A minibinder against a PBP domain-containing protein

The surface that the binder covered on its target, a PBP domain-containing protein from Actinomycetota, was a largely hydrophobic patch of helices and strands, with polar and charged residues around its rim. The 71-residue starting design laid its second and third helices across this patch and trailed its C-terminal tail along one edge. All structures here came from models, and every effect on binding was computed from them rather than measured.

Target sequence: MRVATDALTMVTHPETEFVSCLTQDEVVDIWGPDGADNWSQVRDGFPDQKLAVFAPGSDSGTYDFFNETVLEPNDINQPRQDYNASEDDNVIAQGIIGTPGSWGYFGYAYYQQNTDRLTALAYDAGDGCVEPSAETAQDDSYKLARPLFIYVKKSALADEHVADFVNFYLDNVDAVVGEVGYIAASQEELDQARQKVADAIEAAE

Starting binder sequence: MFSKFKKKKYEKFSKKLKKEVDKFQSPPSLLLAAILLKQMKKGKISLEEAKEAFEIFYQTIFEEDEEDLEN

Folding the sequences together gives this model.
Amino acid sequence: MRVATDALTMVTHPETEFVSCLTQDEVVDIWGPDGADNWSQVRDGFPDQKLAVFAPGSDSGTYDFFNETVLEPNDINQPRQDYNASEDDNVIAQGIIGTPGSWGYFGYAYYQQNTDRLTALAYDAGDGCVEPSAETAQDDSYKLARPLFIYVKKSALADEHVADFVNFYLDNVDAVVGEVGYIAASQEELDQARQKVADAIEAAE
Amino acid sequence: MFSKFKKKKYEKFSKKLKKEVDKFQSPPSLLLAAILLKQMKKGKISLEEAKEAFEIFYQTIFEEDEEDLEN
Repeated sequence: MRVATDALTMVTHPETEFVSCLTQDEVVDIWGPDGADNWSQVRDGFPDQKLAVFAPGSDSGTYDFFNETVLEPNDINQPRQDYNASEDDNVIAQGIIGTPGSWGYFGYAYYQQNTDRLTALAYDAGDGCVEPSAETAQDDSYKLARPLFIYVKKSALADEHVADFVNFYLDNVDAVVGEVGYIAASQEELDQARQKVADAIEAAE
Repeated sequence: MFSKFKKKKYEKFSKKLKKEVDKFQSPPSLLLAAILLKQMKKGKISLEEAKEAFEIFYQTIFEEDEEDLEN
């Protein structure tokens, strides 16, 4: 059952108008052990502008997702440590809002709360620039996104206690998904998940 | 509907739950932690019900593809 989508959104200060998209290689260049400290090091033609990084610390699930999706596949096993780390996405957002030339990332829901003060960047994983959105994350065209699933054994749903719990989870997940930076599953997906639970309960009789 | 709720016990569990949300956890368990915290703050579930929900989650819910209710 799909219960949410995790879309990692790269953001910049809104005055950082010279960049609208970063390639995977450029993101790797920012995050290597000798990572870029100036936008001129990221792409030819970018200005002599200090690049400051504000991002999740290594204890964050968002950092792990970034590491597994971008850094490890590109042989970055010791990413830079000289950046403004926080486990609080609001702190990351405020750092970027207050710092021209800054770059960072967090969940798409946090970007949505700050669209008037932050700029989201498109990501090019090799097939062209794709903007982060609920649609591009859900259709898998935005490559810094992953569906979030839960799996339940059909035989376990014969226990009313388990079925009640699974329905409780499904009924409440969309009320909290934005608070942790995720995108809600569509109402259709949640309705399909509830129907699968109901069908499994009926089949177990 | 719910057991008697001890304010001191709720505050300790709430701090512990928030610490787990701030920690490195699987996304589905993070979502459950957020659900339970919200429901406890509303007074809709007790501390014991929240613990039970986690026990059911870790005993019966899989975060990897295992063939029941798969997508």

Each variant was built on the baseline, meaning the best design so far, and compared with it. The first changed the binder's aspartate 65 to proline, at a tail position that rested against the target's Tyr151. The mutation was predicted to boost binding and entered the baseline. Proline kept the same contact, so the gain may have come from stiffening the tail or from placing an uncharged ring beside the tyrosine.

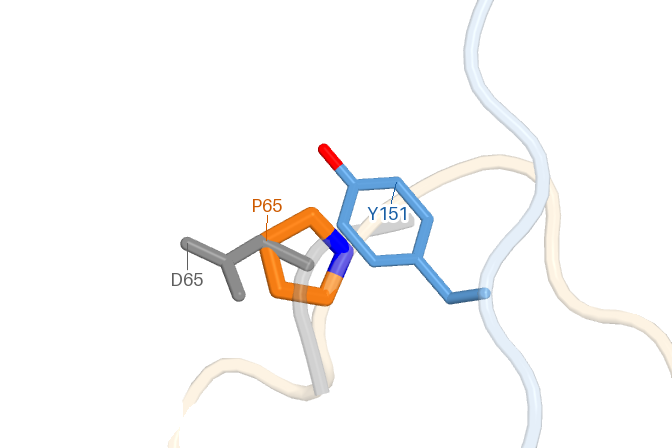
Aspartate 65 to proline beside Tyr151, with the old side chain in gray, the new one in orange and the target's residues in blue. Here and below, any dashes link polar atoms that lie close in one sampled model; the text follows the consensus of the predictions, so the two can differ.

The next variant combined glutamine 25 to histidine, proline 28 to valine, isoleucine 56 to valine and proline 65 to isoleucine. Gln25 had no lasting contact. On the target, Pro28 touched Ile150 and made a backbone hydrogen bond to Tyr169, Ile56 touched Val162 and Phe165, and Pro65 touched Tyr151. Predicted affinity was lower, and the set was dropped. Val28 preserved proline's contacts, but Val56 no longer reached Val162 and Ile65 left Tyr151. Thinner packing may explain the decline, though no single mutation could be blamed.

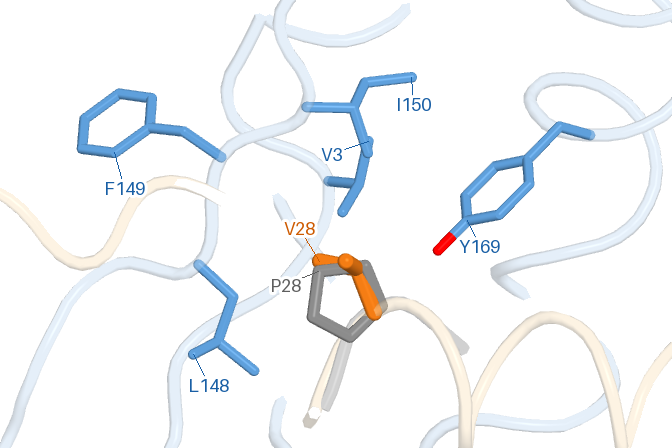
Proline 28 to valine, with the target's Val3, Leu148, Phe149, Ile150 and Tyr169.

Leucine 36 to proline altered a residue in the binder's second helix that lay against the target's Phe168. This was expected to reduce affinity sharply and was discarded. The complex could not be modelled reliably. Proline lacks the amide hydrogen that a helix needs, so it probably distorted this central element.

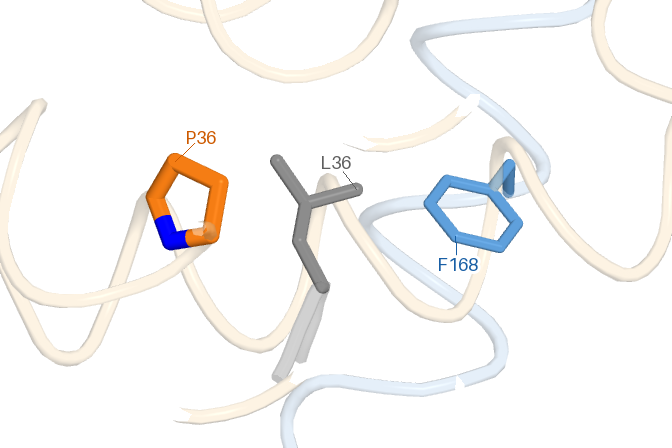
Leucine 36 to proline near the target's Phe168, with the variant overlaid on the baseline pose.

Its neighbor was changed next, isoleucine 35 to glutamine. Ile35 sat among the target's Phe168, Tyr169, Asn172, Val173 and Val176. Predicted binding fell steeply, so isoleucine stayed. No dependable binding arrangement emerged, plausibly because a polar amide is costly to bury in such a hydrophobic site.

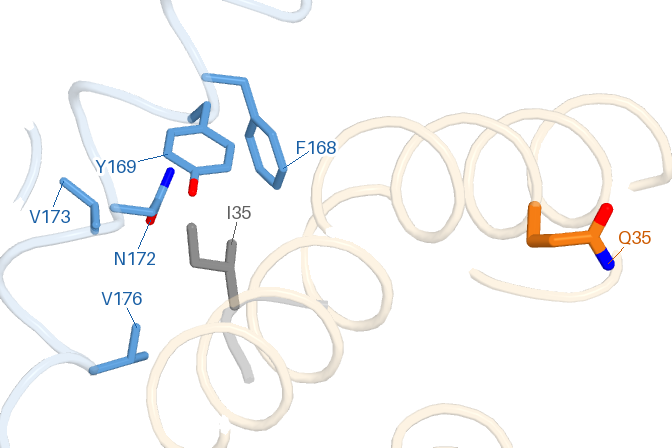
Isoleucine 35 to glutamine, overlaid on the baseline pose among the target's Phe168, Tyr169, Asn172, Val173 and Val176.

Leucine 30 to valine shortened a side chain on the same helix that touched the target's Val180. Predicted affinity was essentially unchanged, and the baseline kept leucine. Valine still reached Val180, suggesting that the extra length mattered little here.

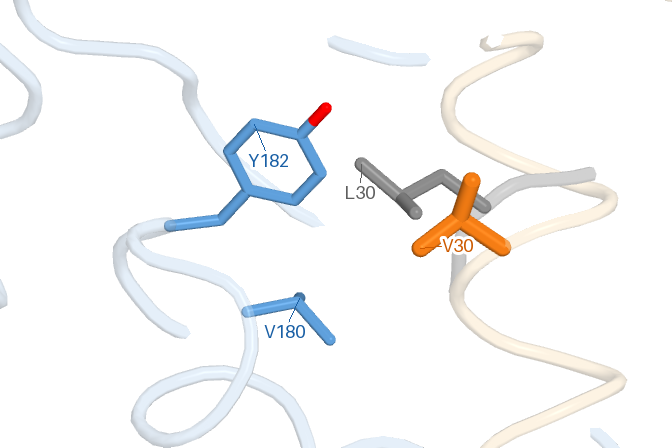
Leucine 30 to valine beside the target's Val180 and Tyr182.

Another variant joined alanine 34 to glycine, lysine 38 to histidine, threonine 60 to serine and glutamate 64 to lysine. Ala34 and Lys38 touched the target's Val176, and Lys38 also formed a salt bridge with Glu179 and a hydrogen bond to the Ala175 backbone. Thr60 met Val162, while Glu64 only grazed Tyr151. The combination was predicted to diminish binding greatly and was abandoned. The binder's placement became uncertain. Glycine may have loosened the helix, and the shorter, mostly neutral histidine may have forfeited the salt bridge, but these effects could not be separated.

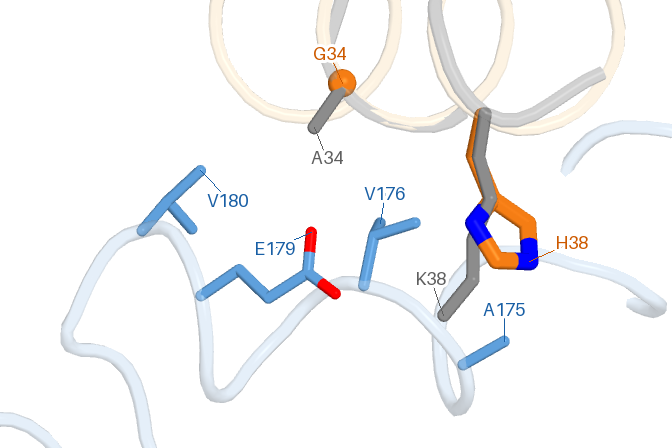
Lysine 38 to histidine and alanine 34 to glycine, near the target's Ala175, Val176, Glu179 and Val180.

Phenylalanine 62 to lysine replaced a tail residue that lay against the target's Tyr151 and Lys153 and shared a backbone hydrogen bond with Tyr151. Little change in affinity was expected, and the mutation was not adopted. Lysine lost Lys153 but kept both interactions with Tyr151, while the binder's Glu70 gained contacts farther along. The backbone bond probably mattered more than the aromatic ring.

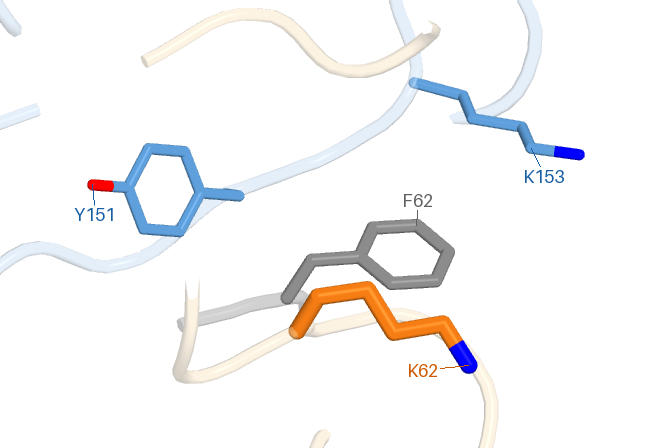
Phenylalanine 62 to lysine beside the target's Tyr151 and Lys153.

In the binder's third helix, alanine 53 to valine enlarged a residue facing the target's Phe165. Predicted affinity dropped, and alanine was retained. Valine still touched Phe165, so the contacts offered no clear explanation. Its branched side chain may have crowded the site or suited the helix less well.

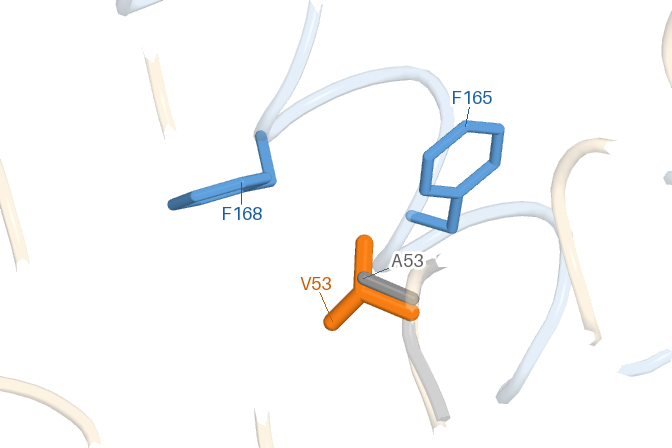
Alanine 53 to valine near the target's Phe165 and Phe168.

Glutamine 39 to glutamate put a charge on a second-helix residue that touched the target's Phe168 and hydrogen-bonded to Asn172. The variant was predicted to diminish binding and was set aside. Glutamate stayed against Phe168 but lost the hydrogen bond, and the binder's Ile35, Ala53 and Ile61 lost some packing. Unlike glutamine, a charged glutamate side chain cannot donate a hydrogen bond, which may account for the loss.

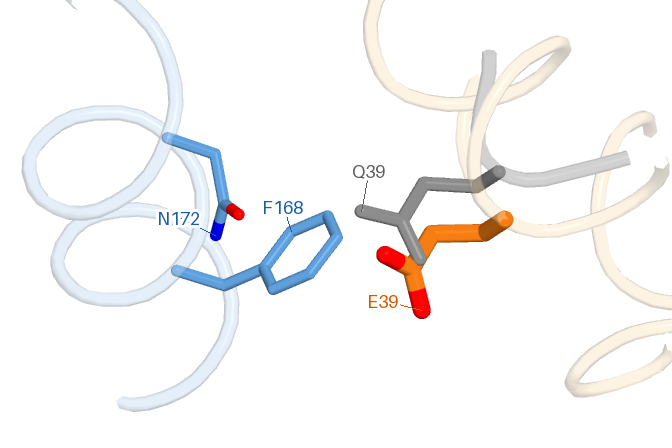
Glutamine 39 to glutamate beside the target's Phe168 and Asn172.

Glutamate 66 to tyrosine changed a tail residue that formed a salt bridge with the target's Lys153. Predicted binding held about level, and the baseline stood. Tyrosine lay along Lys153 and hydrogen-bonded to it, apparently trading one interaction for another of similar worth.

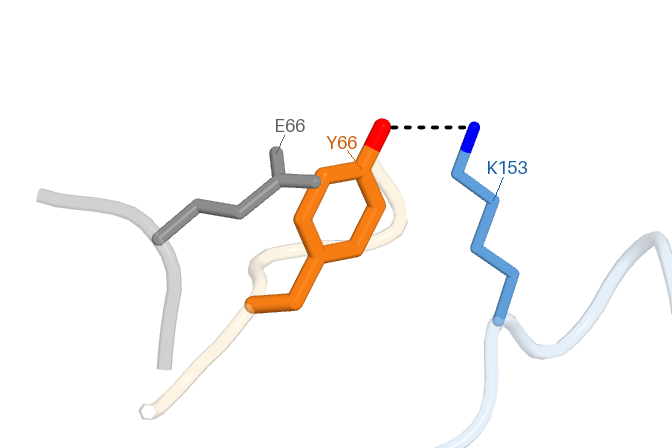
Glutamate 66 to tyrosine beside the target's Lys153.

Near the tail's tip, glutamate 70 to leucine replaced a residue with no persistent target contact. This mutation was expected to enhance affinity and was carried forward. Leucine settled among the target's Val152, Lys154, Lys196, Val197 and Ala200, and its backbone hydrogen-bonded to Val152. The binder's Asp68 also gained a backbone bond to Lys154. A hydrophobic side chain in this pocket probably anchored the tail.

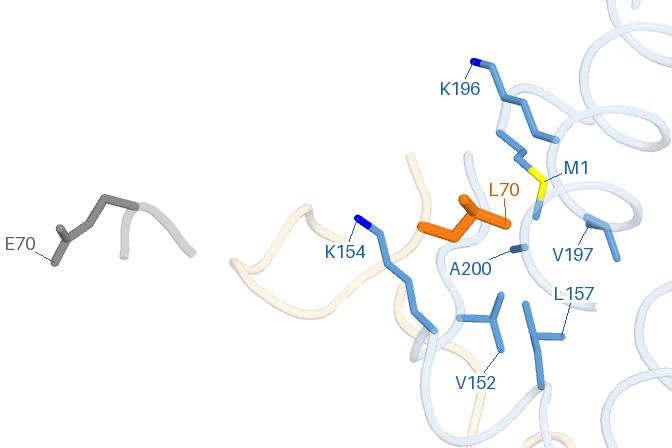
Glutamate 70 to leucine among the target's Met1, Val152, Lys154, Leu157, Lys196, Val197 and Ala200, with the earlier binder overlaid on the new pose.

Leucine 69 to tyrosine changed the adjacent residue, which now lay over the target's Tyr151, Val152 and Lys153. Predicted affinity was higher, and tyrosine joined the baseline. It touched the same residues, while Leu70 additionally reached the target's Met1. The broad ring may have covered this stretch more fully than leucine had.

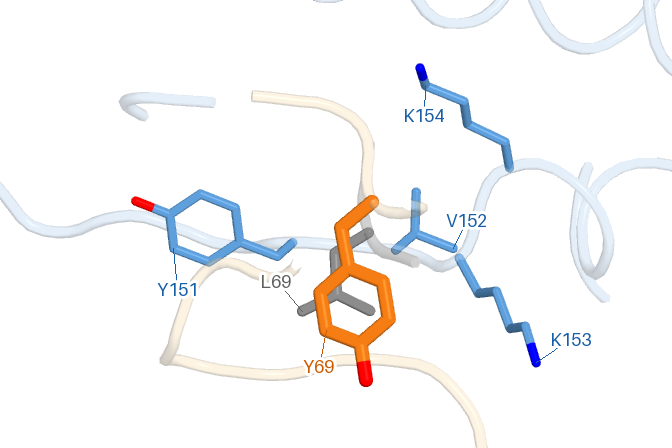
Leucine 69 to tyrosine alongside the target's Tyr151, Val152, Lys153 and Lys154.

Glutamate 67 to threonine affected a tail residue that only brushed the target's Lys154. The change was expected to reduce affinity and was rejected. Threonine made no lasting contact, and the binder's Phe62 stopped packing against Tyr151, although Ile61 gained Val152. Losing a negative charge near the target's lysines may have mattered, but the contacts did not settle it.

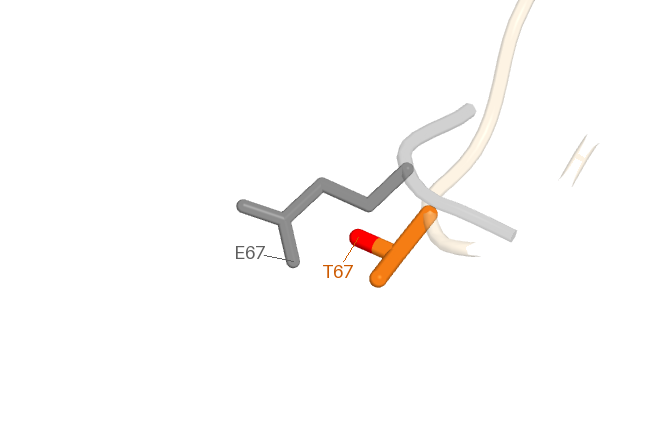
Glutamate 67 to threonine, with no target residue near enough to be drawn.

A further variant combined glutamine 25 to arginine, leucine 31 to valine, aspartate 68 to glutamate and tyrosine 69 to tryptophan. Gln25 skimmed the target's Asp64, and Leu31 nestled among Val173, Val177 and Tyr182. Asp68 made a salt bridge with Lys153 and a backbone bond with Lys154, and Tyr69 covered Tyr151 through Lys153. Predicted affinity was much lower, so none was kept. Val31 lost Val177 while gaining Tyr169, and both Glu68 and Trp69 came away from the target. A loosened tail and a poorly filled pocket could each have contributed.

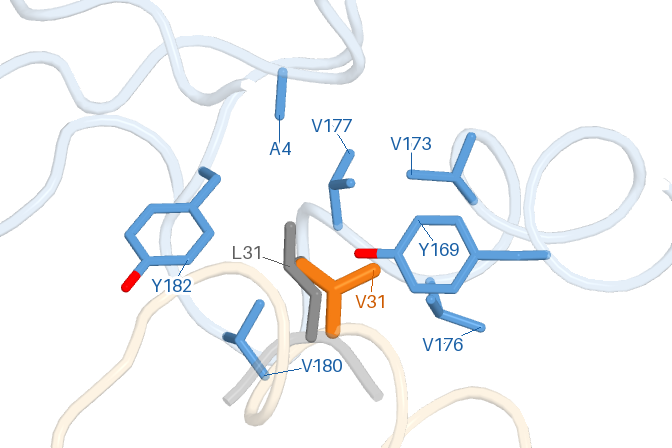
Leucine 31 to valine among the target's Ala4, Tyr169, Val173, Val176, Val177, Val180 and Tyr182.

Phenylalanine 24 to alanine, proline 27 to glycine, glutamate 63 to aspartate and asparagine 71 to glutamine were then made together. Phe24 had no regular contact, Pro27 rested on the target's Leu148 and Tyr182, Glu63 grazed Phe149 and Tyr151, and the Asn71 backbone bonded to Lys196. The set was predicted to boost binding and became the baseline. Gly27 made only light contact, while Gln71 formed a backbone bond with the target's Met1. The binder's own Met1 reached Tyr182, and its Lys9 and Tyr10 engaged Glu179. Recruiting this N-terminal region may have outweighed lost packing at Leu30 and Leu70, though no individual mutation could be credited.

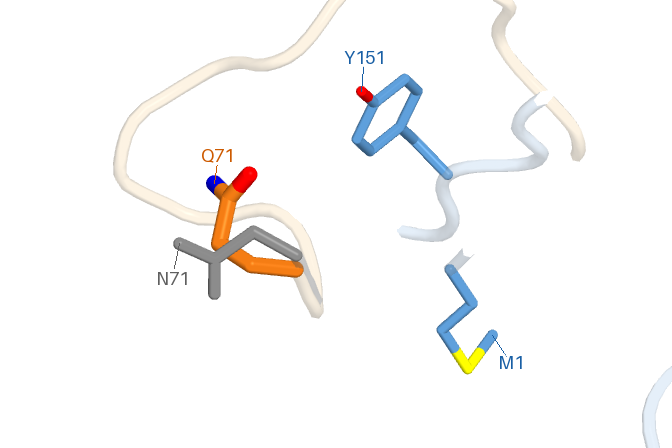
Asparagine 71 to glutamine near the target's Met1 and Tyr151.

Leucine 31 to lysine changed the residue enclosed by the target's Val173, Val177, Val180 and Tyr182. It was expected to reduce affinity severely, and leucine remained. No trustworthy model of the complex resulted, probably because this oily pocket could not accommodate a charge.

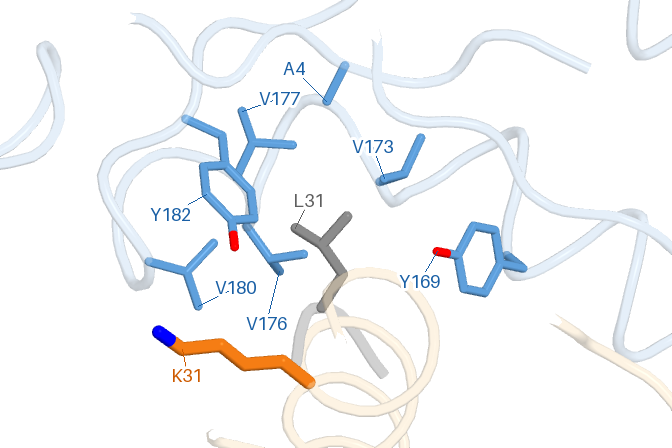
Leucine 31 to lysine, overlaid on the baseline pose among the target's Ala4, Tyr169, Val173, Val176, Val177, Val180 and Tyr182.

The best design carried Ala24, Gly27, Asp63, Pro65, Tyr69, Leu70 and Gln71. Its interface was modelled with confidence, and its predicted affinity was far higher than the starting design's.

Final binder sequence: MFSKFKKKKYEKFSKKLKKEVDKAQSGPSLLLAAILLKQMKKGKISLEEAKEAFEIFYQTIFDEPEEDYLQ

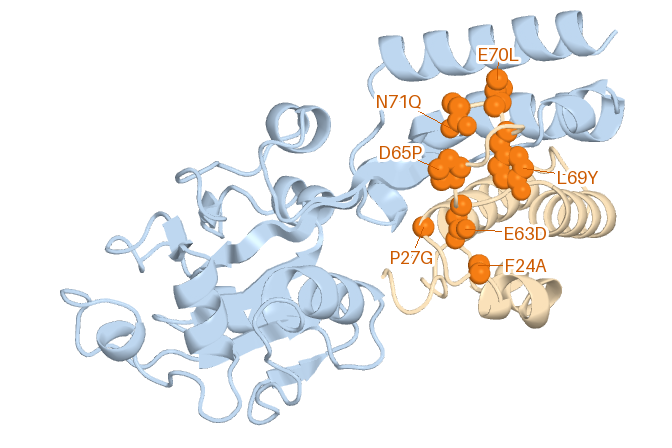
The final complex, with the target in pale blue, the binder in pale orange and the side chains that differ from the start as orange spheres.

For this target, the predictions favored a hydrophobic core on an intact second helix, with binder Leu31 and Ile35 against the valines and aromatic rings, and Leu36 against Phe168. They favored a small residue at binder position 53 facing Phe165, and neutral Gln39 bonding to Asn172. Binder Lys38 paired with Glu179, though its value was never tested alone. Along the target's Tyr151 to Lys154, the preferred tail made backbone hydrogen bonds and carried proline at 65, glutamate at 67, tyrosine at 69 and leucine at 70, the last reaching toward Val197 and Ala200. Binder positions 30, 62 and 66 tolerated the replacements tried. The predictions argued most strongly against polar or charged side chains in the hydrophobic core and against proline in the middle of the second helix.